Researcher: The target is a cAMP-binding protein from Paenibacillaceae, possibly a single domain of it: MNDNKNWALSQHSMFKDLSEKDLNELDQIALFNHYEMIPINTVIQTPGSAKEGLFFLKQGKIRLYKISPEGKQYTIGILGNGSMYGSLNMLSFNTDNLYMETMIDTFICGVKKEPFEQFLIQRPELGMKFLKELSARIKERDEMLEALALGSLQDRILYLLLKLAVKYGIPKEEGFVLIDIHITHQDVANMVAATREAVTIVLKRMINLGLIRTGRKEIMIHLEQVEKCMEGKFS

The starting minibinder is: MSKERFELIEEIEELEEKLLKELIKILKKLLKAFKKKKNGSGDGPNGDDEEFLEYAQKQVEYLKKRLERQQKLIKRFRKRRRRR

Predicted starting complex, target first:
Amino acid sequence: MNDNKNWALSQHSMFKDLSEKDLNELDQIALFNHYEMIPINTVIQTPGSAKEGLFFLKQGKIRLYKISPEGKQYTIGILGNGSMYGSLNMLSFNTDNLYMETMIDTFICGVKKEPFEQFLIQRPELGMKFLKELSARIKERDEMLEALALGSLQDRILYLLLKLAVKYGIPKEEGFVLIDIHITHQDVANMVAATREAVTIVLKRMINLGLIRTGRKEIMIHLEQVEKCMEGKFS
Amino acid sequence: MSKERFELIEEIEELEEKLLKELIKILKKLLKAFKKKKNGSGDGPNGDDEEFLEYAQKQVEYLKKRLERQQKLIKRFRKRRRRR
Repeated sequence: MNDNKNWALSQHSMFKDLSEKDLNELDQIALFNHYEMIPINTVIQTPGSAKEGLFFLKQGKIRLYKISPEGKQYTIGILGNGSMYGSLNMLSFNTDNLYMETMIDTFICGVKKEPFEQFLIQRPELGMKFLKELSARIKERDEMLEALALGSLQDRILYLLLKLAVKYGIPKEEGFVLIDIHITHQDVANMVAATREAVTIVLKRMINLGLIRTGRKEIMIHLEQVEKCMEGKFS
Repeated sequence: MSKERFELIEEIEELEEKLLKELIKILKKLLKAFKKKKNGSGDGPNGDDEEFLEYAQKQVEYLKKRLERQQKLIKRFRKRRRRR
């Protein structure tokens, strides 16, 4: 009856190297019997609706954003496979005041705060994985800040797509890399602080230049050609 | 710089400041716990433990300097916003 619970937690990359004893201990502190599947395009959190605990994304993509008083969305980041969100008493990913929306079907599980904190303190090597995750999130925000500092909209979009391809890219034919998230022109606009209409015009130009290819909520970039375009001044 | 770019940059900078504070806090707690375990164990020397402690201490100092830089940037954005 509880096999799914242990199996679900052991499937997360953070816990894959744990002993059977440690995995059984995790079973006692898990919030769910299994990963909960959440369909694409689901708002799983609004400011003020954050659930208590620490949550682990086994597989999926979650967009983190804020909404201005005027209703404009500002995308702060994207969580991917192996990411975490929420808080313990000793640390927080500072996600409680963000909107969170799935970009693909997403599988999530969680743990109880206090027992998990004790579990981590006894295993400093797991604590290092949390430091790595926090550091990776800071690096992502640095990259977004660099993109936003670039002058032209084209350079901001190219830089963003290049960074997304490094993180979420799947190599394809002819030197192209598929950015393995469901990303729309509006999503790009929210990340580069531009209108969807302006982004669409720039993306069409990039397609004509052979720098990108698009499909249904898919963007591929020619990695080598885009890197050449960004060479020097902005990288 | 457009108003929208400035607002997004400011939001990201403020979130990053909070993350840097959290990272420093957890790293300090892990260092304290690790030192307590080492002092109380009675085990022989462990080169991996010393390497980890040195790395972690250097990261605390790096993160503190980075936090200071971040706070200065946020102050500049707030000042520029008032002047408009």

Modeller: All structures and binding effects here are computed, and only experiments could confirm them.

Researcher: What happens on changing the binder's arginine 5 to tryptophan and leucine 8 to phenylalanine, both in its first helix?

Modeller: The modelled interface deteriorates, and the mutant has no reliable placement. Originally, Arg5 hydrogen-bonds to the target's backbone at Leu148 and Leu150, while Leu8 rests against the target's Tyr74 and Leu148. Lost hydrogen bonds or added bulk could be responsible.

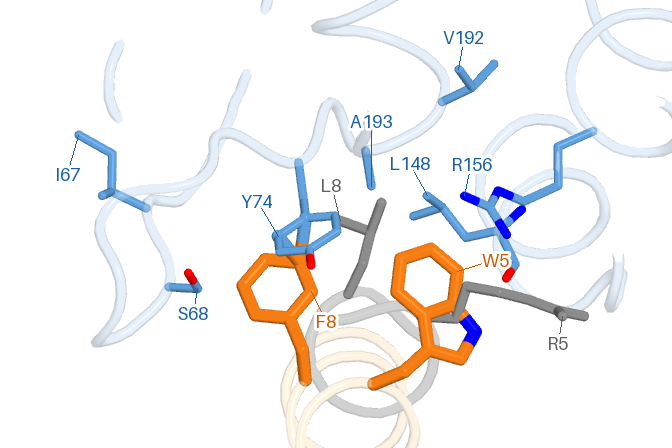
Arginine 5 to tryptophan and leucine 8 to phenylalanine near the target's Tyr74, Leu148 and Arg156, with old side chains gray, new ones orange and target residues blue. Here and below, any dashes link polar atoms that lie close in one sampled model; the text goes by what most predictions agree on, which may be fewer bonds.

Researcher: And leucine 8 to tryptophan alone?

Modeller: It comes out behind in the prediction, also without a dependable pose. I infer that the space by the target's Tyr74 and Leu148 accommodates leucine more easily than a broad, rigid ring.

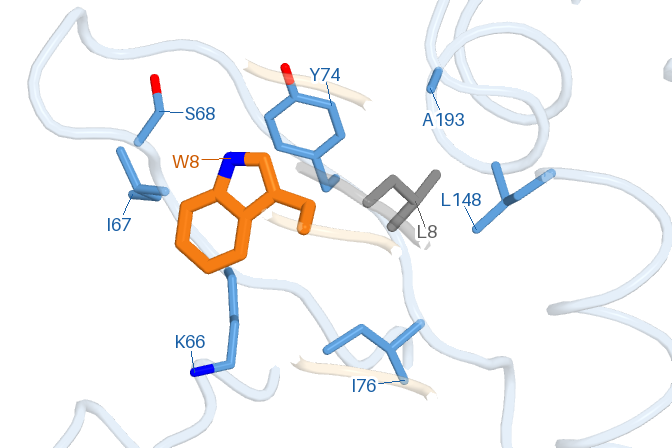
Leucine 8 to tryptophan, with the target's Tyr74, Ile76 and Leu148.

Researcher: What about arginine 5 to glutamate?

Modeller: The calculation disfavors it and cannot settle on a binding mode. Arg5 lies near the target's Arg156, so reversing its charge might seem helpful. But glutamate cannot donate hydrogen bonds to backbone carbonyls, which may matter more than relieving the repulsion.

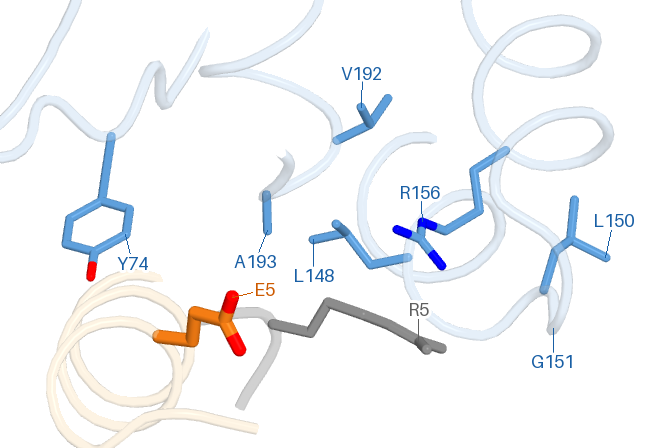
Arginine 5 to glutamate, overlaid on the earlier pose beside the target's Leu148, Leu150 and Arg156.

Researcher: Suppose we change leucine 8 to methionine and glutamate 13 to serine.

Modeller: The modelled interface improves, and this mutant becomes the template. Met8 keeps leucine's contacts with the target's Tyr74 and Leu148 and also reaches Met191 and Ala193, plausibly because it is long and flexible. Ser13 only grazes the target's Leu145, where glutamate had fuller contact. The two contributions cannot be separated.

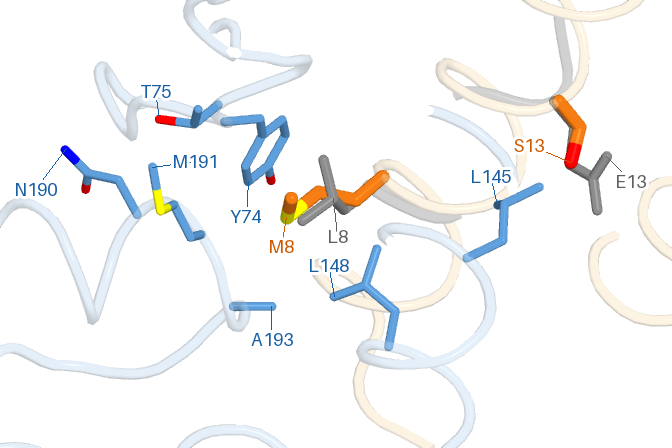
Leucine 8 to methionine and glutamate 13 to serine, with the target's Tyr74, Leu145, Met191 and Ala193.

Researcher: How about isoleucine 12 to glycine with serine 13 to alanine?

Modeller: That falls behind the template in the prediction, with its position uncertain. Ile12 sits among the target's Ile76, Arg141, Met144 and Leu145, whereas Ser13 contributes little contact. Glycine would empty that largely hydrophobic site and loosen the helix, making it the likelier cause.

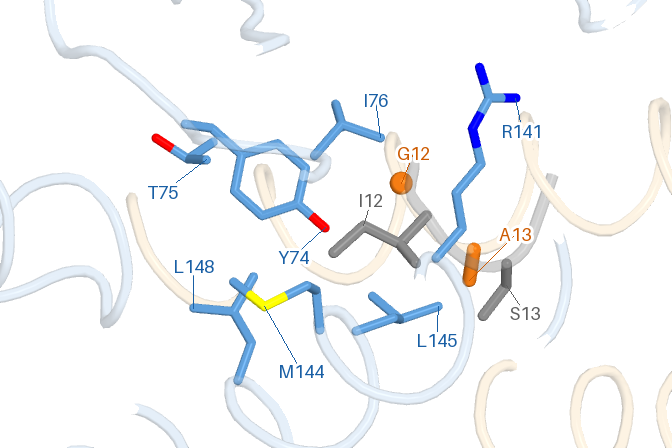
Isoleucine 12 to glycine and serine 13 to alanine, near the target's Ile76, Met144 and Leu145.

Researcher: Arginine 5 to alanine, together with leucine 27 to asparagine?

Modeller: The modelled interface deteriorates sharply, and no trustworthy pose emerges. Alanine cannot make Arg5's hydrogen bonds to the target's backbone, and asparagine puts a polar amide where Leu27 meets the target's Leu131. Weakening distant parts of the helix together may explain the size of the drop.

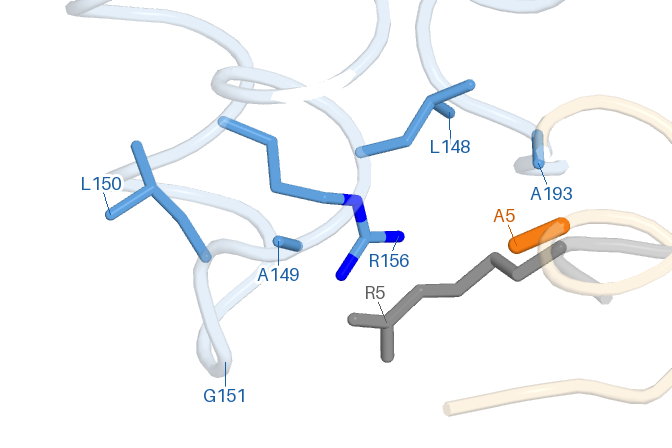
Arginine 5 to alanine, overlaid on the earlier pose near the target's Leu148, Leu150 and Arg156.

Researcher: What do methionine 8 to alanine and leucine 30 to phenylalanine do?

Modeller: The pair is disfavored by the calculation. Ala8 still touches the target's Tyr74 and Leu148 but falls short of Met191 and Ala193. Phe30 trades leucine's partners on the target, Gly127 and Leu131, for Met90 and Ile121. Either the shorter reach or the shifted packing could be the cost.

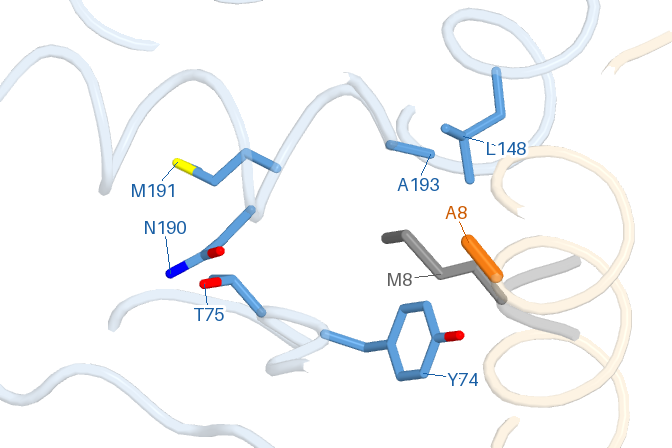
Methionine 8 to alanine, with the target's Tyr74, Leu148, Met191 and Ala193.

Researcher: And isoleucine 26 to glutamate?

Modeller: This mutant comes out behind, and the prediction cannot place it with confidence. Ile26 lies against the target's Met90 and Leu91. A carboxylate there would probably give up water without finding a compensating charge.

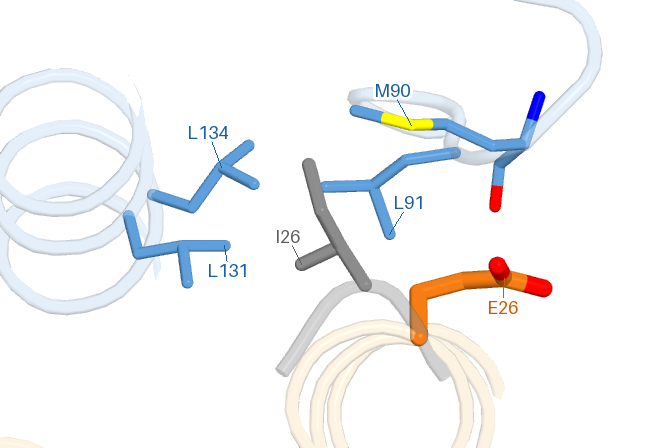
Isoleucine 26 to glutamate, beside the target's Met90, Leu91 and Leu131.

Researcher: What about glutamate 16 to tyrosine plus glutamate 22 to alanine?

Modeller: The modelled interface improves greatly, making this the new template. Glu16 touched the target's Ile138 and Arg141 but sat near the like-charged Asp142. Tyr16 removes that repulsion and lies across these residues and Leu145. Ala22 gives up glutamate's hydrogen bond to the target's Ser92 backbone and makes only light contact. Tyrosine looks like the main contributor, though neither replacement appears alone.

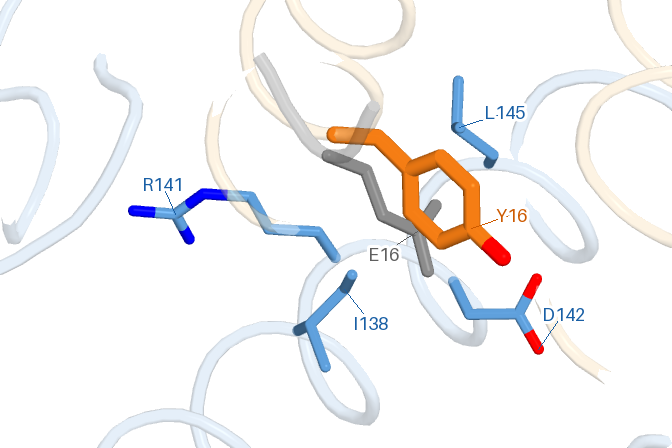
Glutamate 16 to tyrosine, with the target's Ile138, Arg141, Asp142 and Leu145.

Researcher: In the binder's second helix, how does leucine 63 to asparagine fare?

Modeller: It is strongly disfavored by the calculation. In the template, Leu63 touches the target's Ile138, while Asn63 has no lasting partner on the target. The binder's Leu30 and Ala33 also lose contact with the target's Met128 and Pro124, respectively. This suggests that the leucine both covers a hydrophobic spot and helps position the binder's helices.

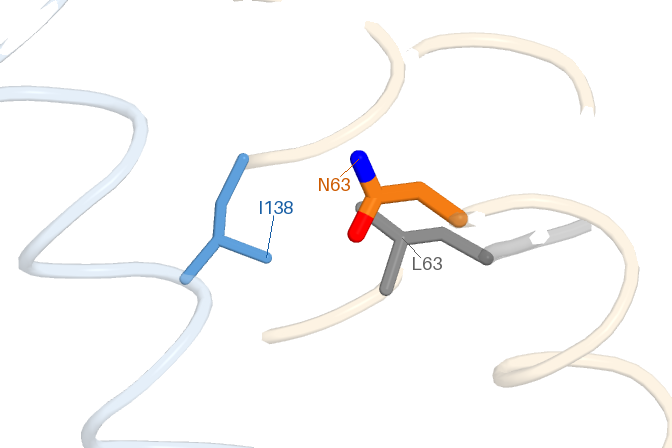
Leucine 63 to asparagine, beside the target's Ile138.

Researcher: Back in the first helix, lysine 29 to phenylalanine?

Modeller: It comes out ahead in the prediction and is carried forward as the template. Lys29 touched the target's Met90, and Phe29 extends that to Ile121, although the binder's Ile26 loses its own contact with Met90. An aromatic ring presumably suits this nonpolar patch better than a chain with a charged tip.

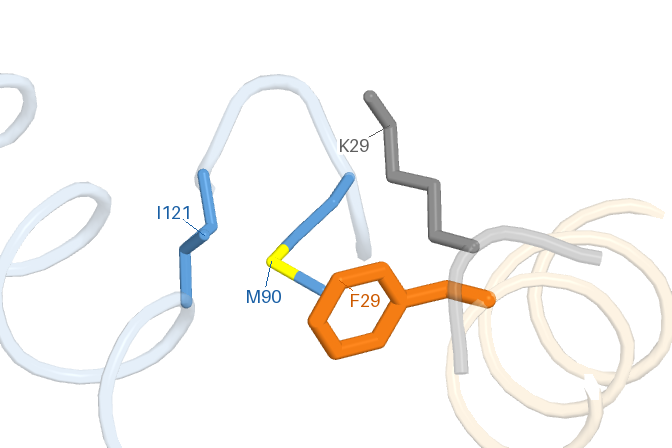
Lysine 29 to phenylalanine, with the target's Met90 and Ile121.

Researcher: How do isoleucine 12 to valine and leucine 15 to isoleucine compare?

Modeller: The modelled interface deteriorates. Val12 keeps the target's Arg141, Met144 and Leu145 as neighbors, and Ile15 keeps Ile76, so the partners alone don't explain it. Elsewhere, contacts are both gained and lost. A smaller side chain at 12 or different branching at 15 may fit less snugly.

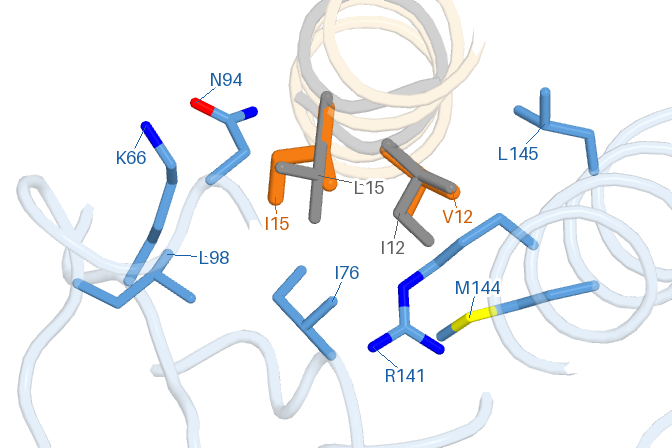
Isoleucine 12 to valine and leucine 15 to isoleucine, near the target's Ile76, Arg141, Met144 and Leu145.

Researcher: What of glutamate 4 to proline with glutamate 14 to aspartate?

Modeller: The prediction is essentially unchanged, so the template stays. Glu4 rests against the target's Lys72 and Tyr74, which Pro4 merely brushes, along with Ala193. Proline is often tolerated in a helix's first turn. Neither acid at position 14 engages the target consistently.

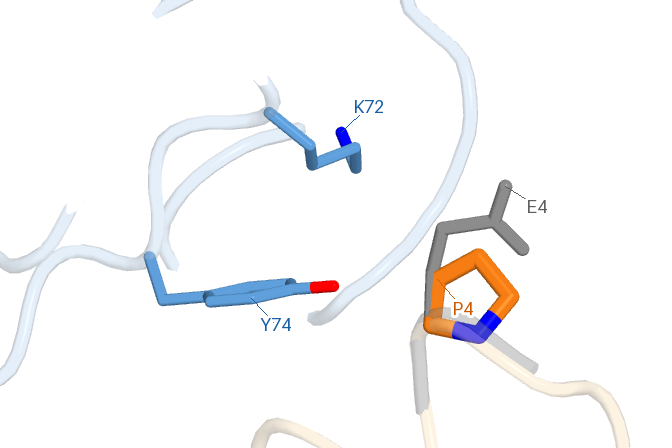
Glutamate 4 to proline, beside the target's Lys72 and Tyr74.

Researcher: And leucine 23 to tyrosine with phenylalanine 34 to aspartate?

Modeller: That comes out about level in the prediction and is not kept. Tyr23 retains leucine's contacts with the target's Leu131, Leu134 and Ser135 and adds Ile138. Asp34 loses phenylalanine's hold on the target's Pro124 and Met128, and the binder's Lys37 loses its salt bridge to the target's Glu125. A gain may be offsetting a loss, or both effects may be small.

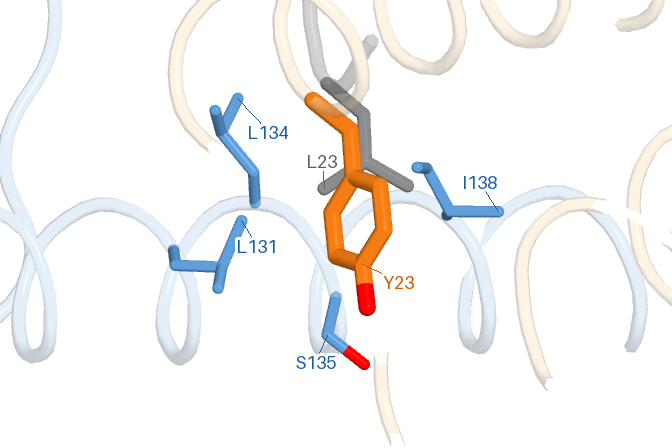
Leucine 23 to tyrosine, with the target's Leu131, Leu134, Ser135 and Ile138.

Researcher: Suppose we change phenylalanine 34 to leucine and, in the second helix, phenylalanine 52 to leucine.

Modeller: The mutant comes out far behind in the prediction. Leu34 lets go of the target's Pro124 and Met128, and the salt bridge from the binder's Lys37 again disappears. Phe52 spanned the target's Met128, Leu131, Lys132 and Ser135, but Leu52 reaches only Met128. Since the previous mutant tolerated losing Phe34, I suspect position 52, though Tyr23 may have compensated there.

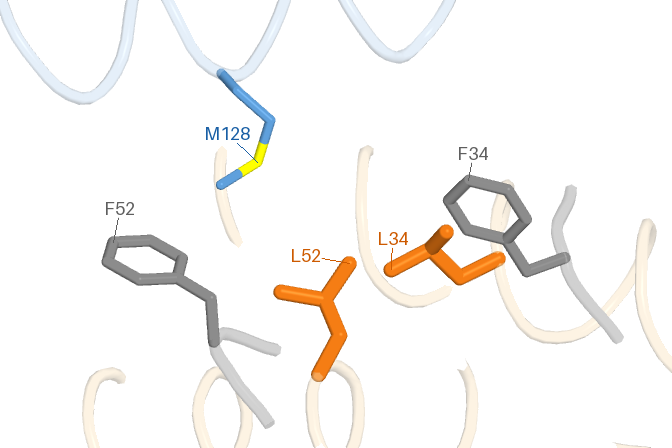
Phenylalanine 34 to leucine and phenylalanine 52 to leucine near the target's Met128, with the earlier binder overlaid on the new pose.

Researcher: What about isoleucine 9 to tryptophan and alanine 33 to valine?

Modeller: The calculation heavily disfavors them. Each keeps its partners on the target, Leu145 and Leu148 for Trp9 and Pro124 for Val33, so those contacts offer no explanation. However, the binder's Leu30 and Phe34 lose the target's Met128, hinting that extra bulk at either position displaces the helix.

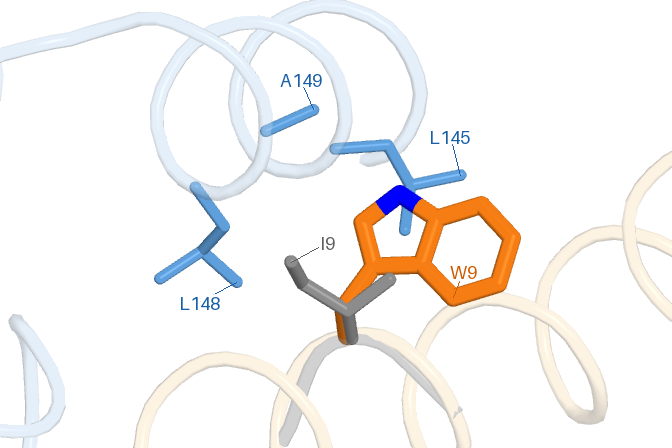
Isoleucine 9 to tryptophan, beside the target's Leu145, Leu148 and Ala149.

Researcher: And glutamate 4 to serine?

Modeller: The modelled interface deteriorates. Ser4 keeps the target's Tyr74 and gains a hydrogen bond to its Ala193 backbone, but loses Lys72. Farther along, the binder's Ser13, Leu23 and Ile26 lose contacts. The mutant with uncharged proline here held level, so a small shift of the helix seems likelier than lost charge alone.

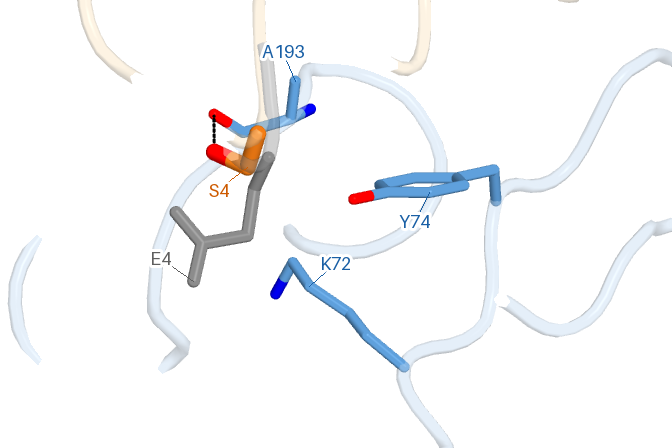
Glutamate 4 to serine, with the target's Lys72, Tyr74 and Ala193.

Researcher: Which design is best overall?

Modeller: The template carrying Met8, Ser13, Tyr16, Ala22 and Phe29 comes out far ahead of the start, with a confidently predicted interface. Its sequence is: MSKERFEMIEEISELYEKLLKALIKILKFLLKAFKKKKNGSGDGPNGDDEEFLEYAQKQVEYLKKRLERQQKLIKRFRKRRRRR

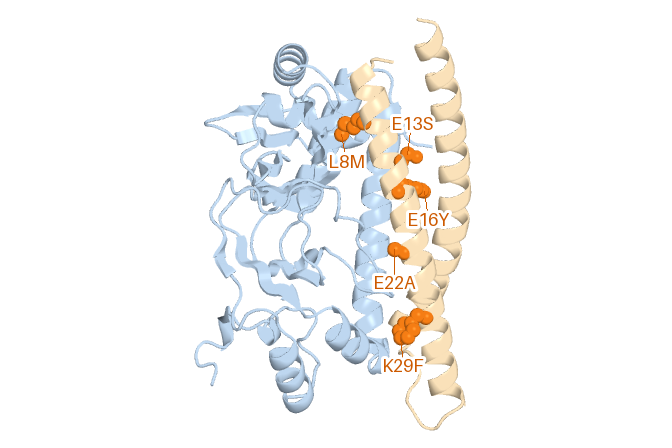
The final complex, with the target pale blue, the binder pale orange and side chains that differ from the start as orange spheres.

Researcher: So what does this target want from a binder?

Modeller: The predictions favor a long helix with a closely fitted, mostly hydrophobic face. At one end, the binder's Arg5 bonds to the target's backbone around Leu148, flexible Met8 reaches the target's Met191, and Ile12 fills the site by the target's Met144 and Leu145. In the middle, they favor tyrosine over an acid at binder position 16, beside the target's Asp142. Farther on, nonpolar Ile26 and aromatic Phe29 cover the target's Leu91, Met90 and Ile121. The second helix supplies Leu63 against the target's Ile138 and Phe52 across its Met128 to Ser135 stretch.

The calculation disfavors replacing the binder's Arg5, putting tryptophan at 8, and making 26 or 63 polar. With less certainty, because those replacements came in pairs, it also argues against shrinking 8, 12 or 52 and enlarging 9 or 33.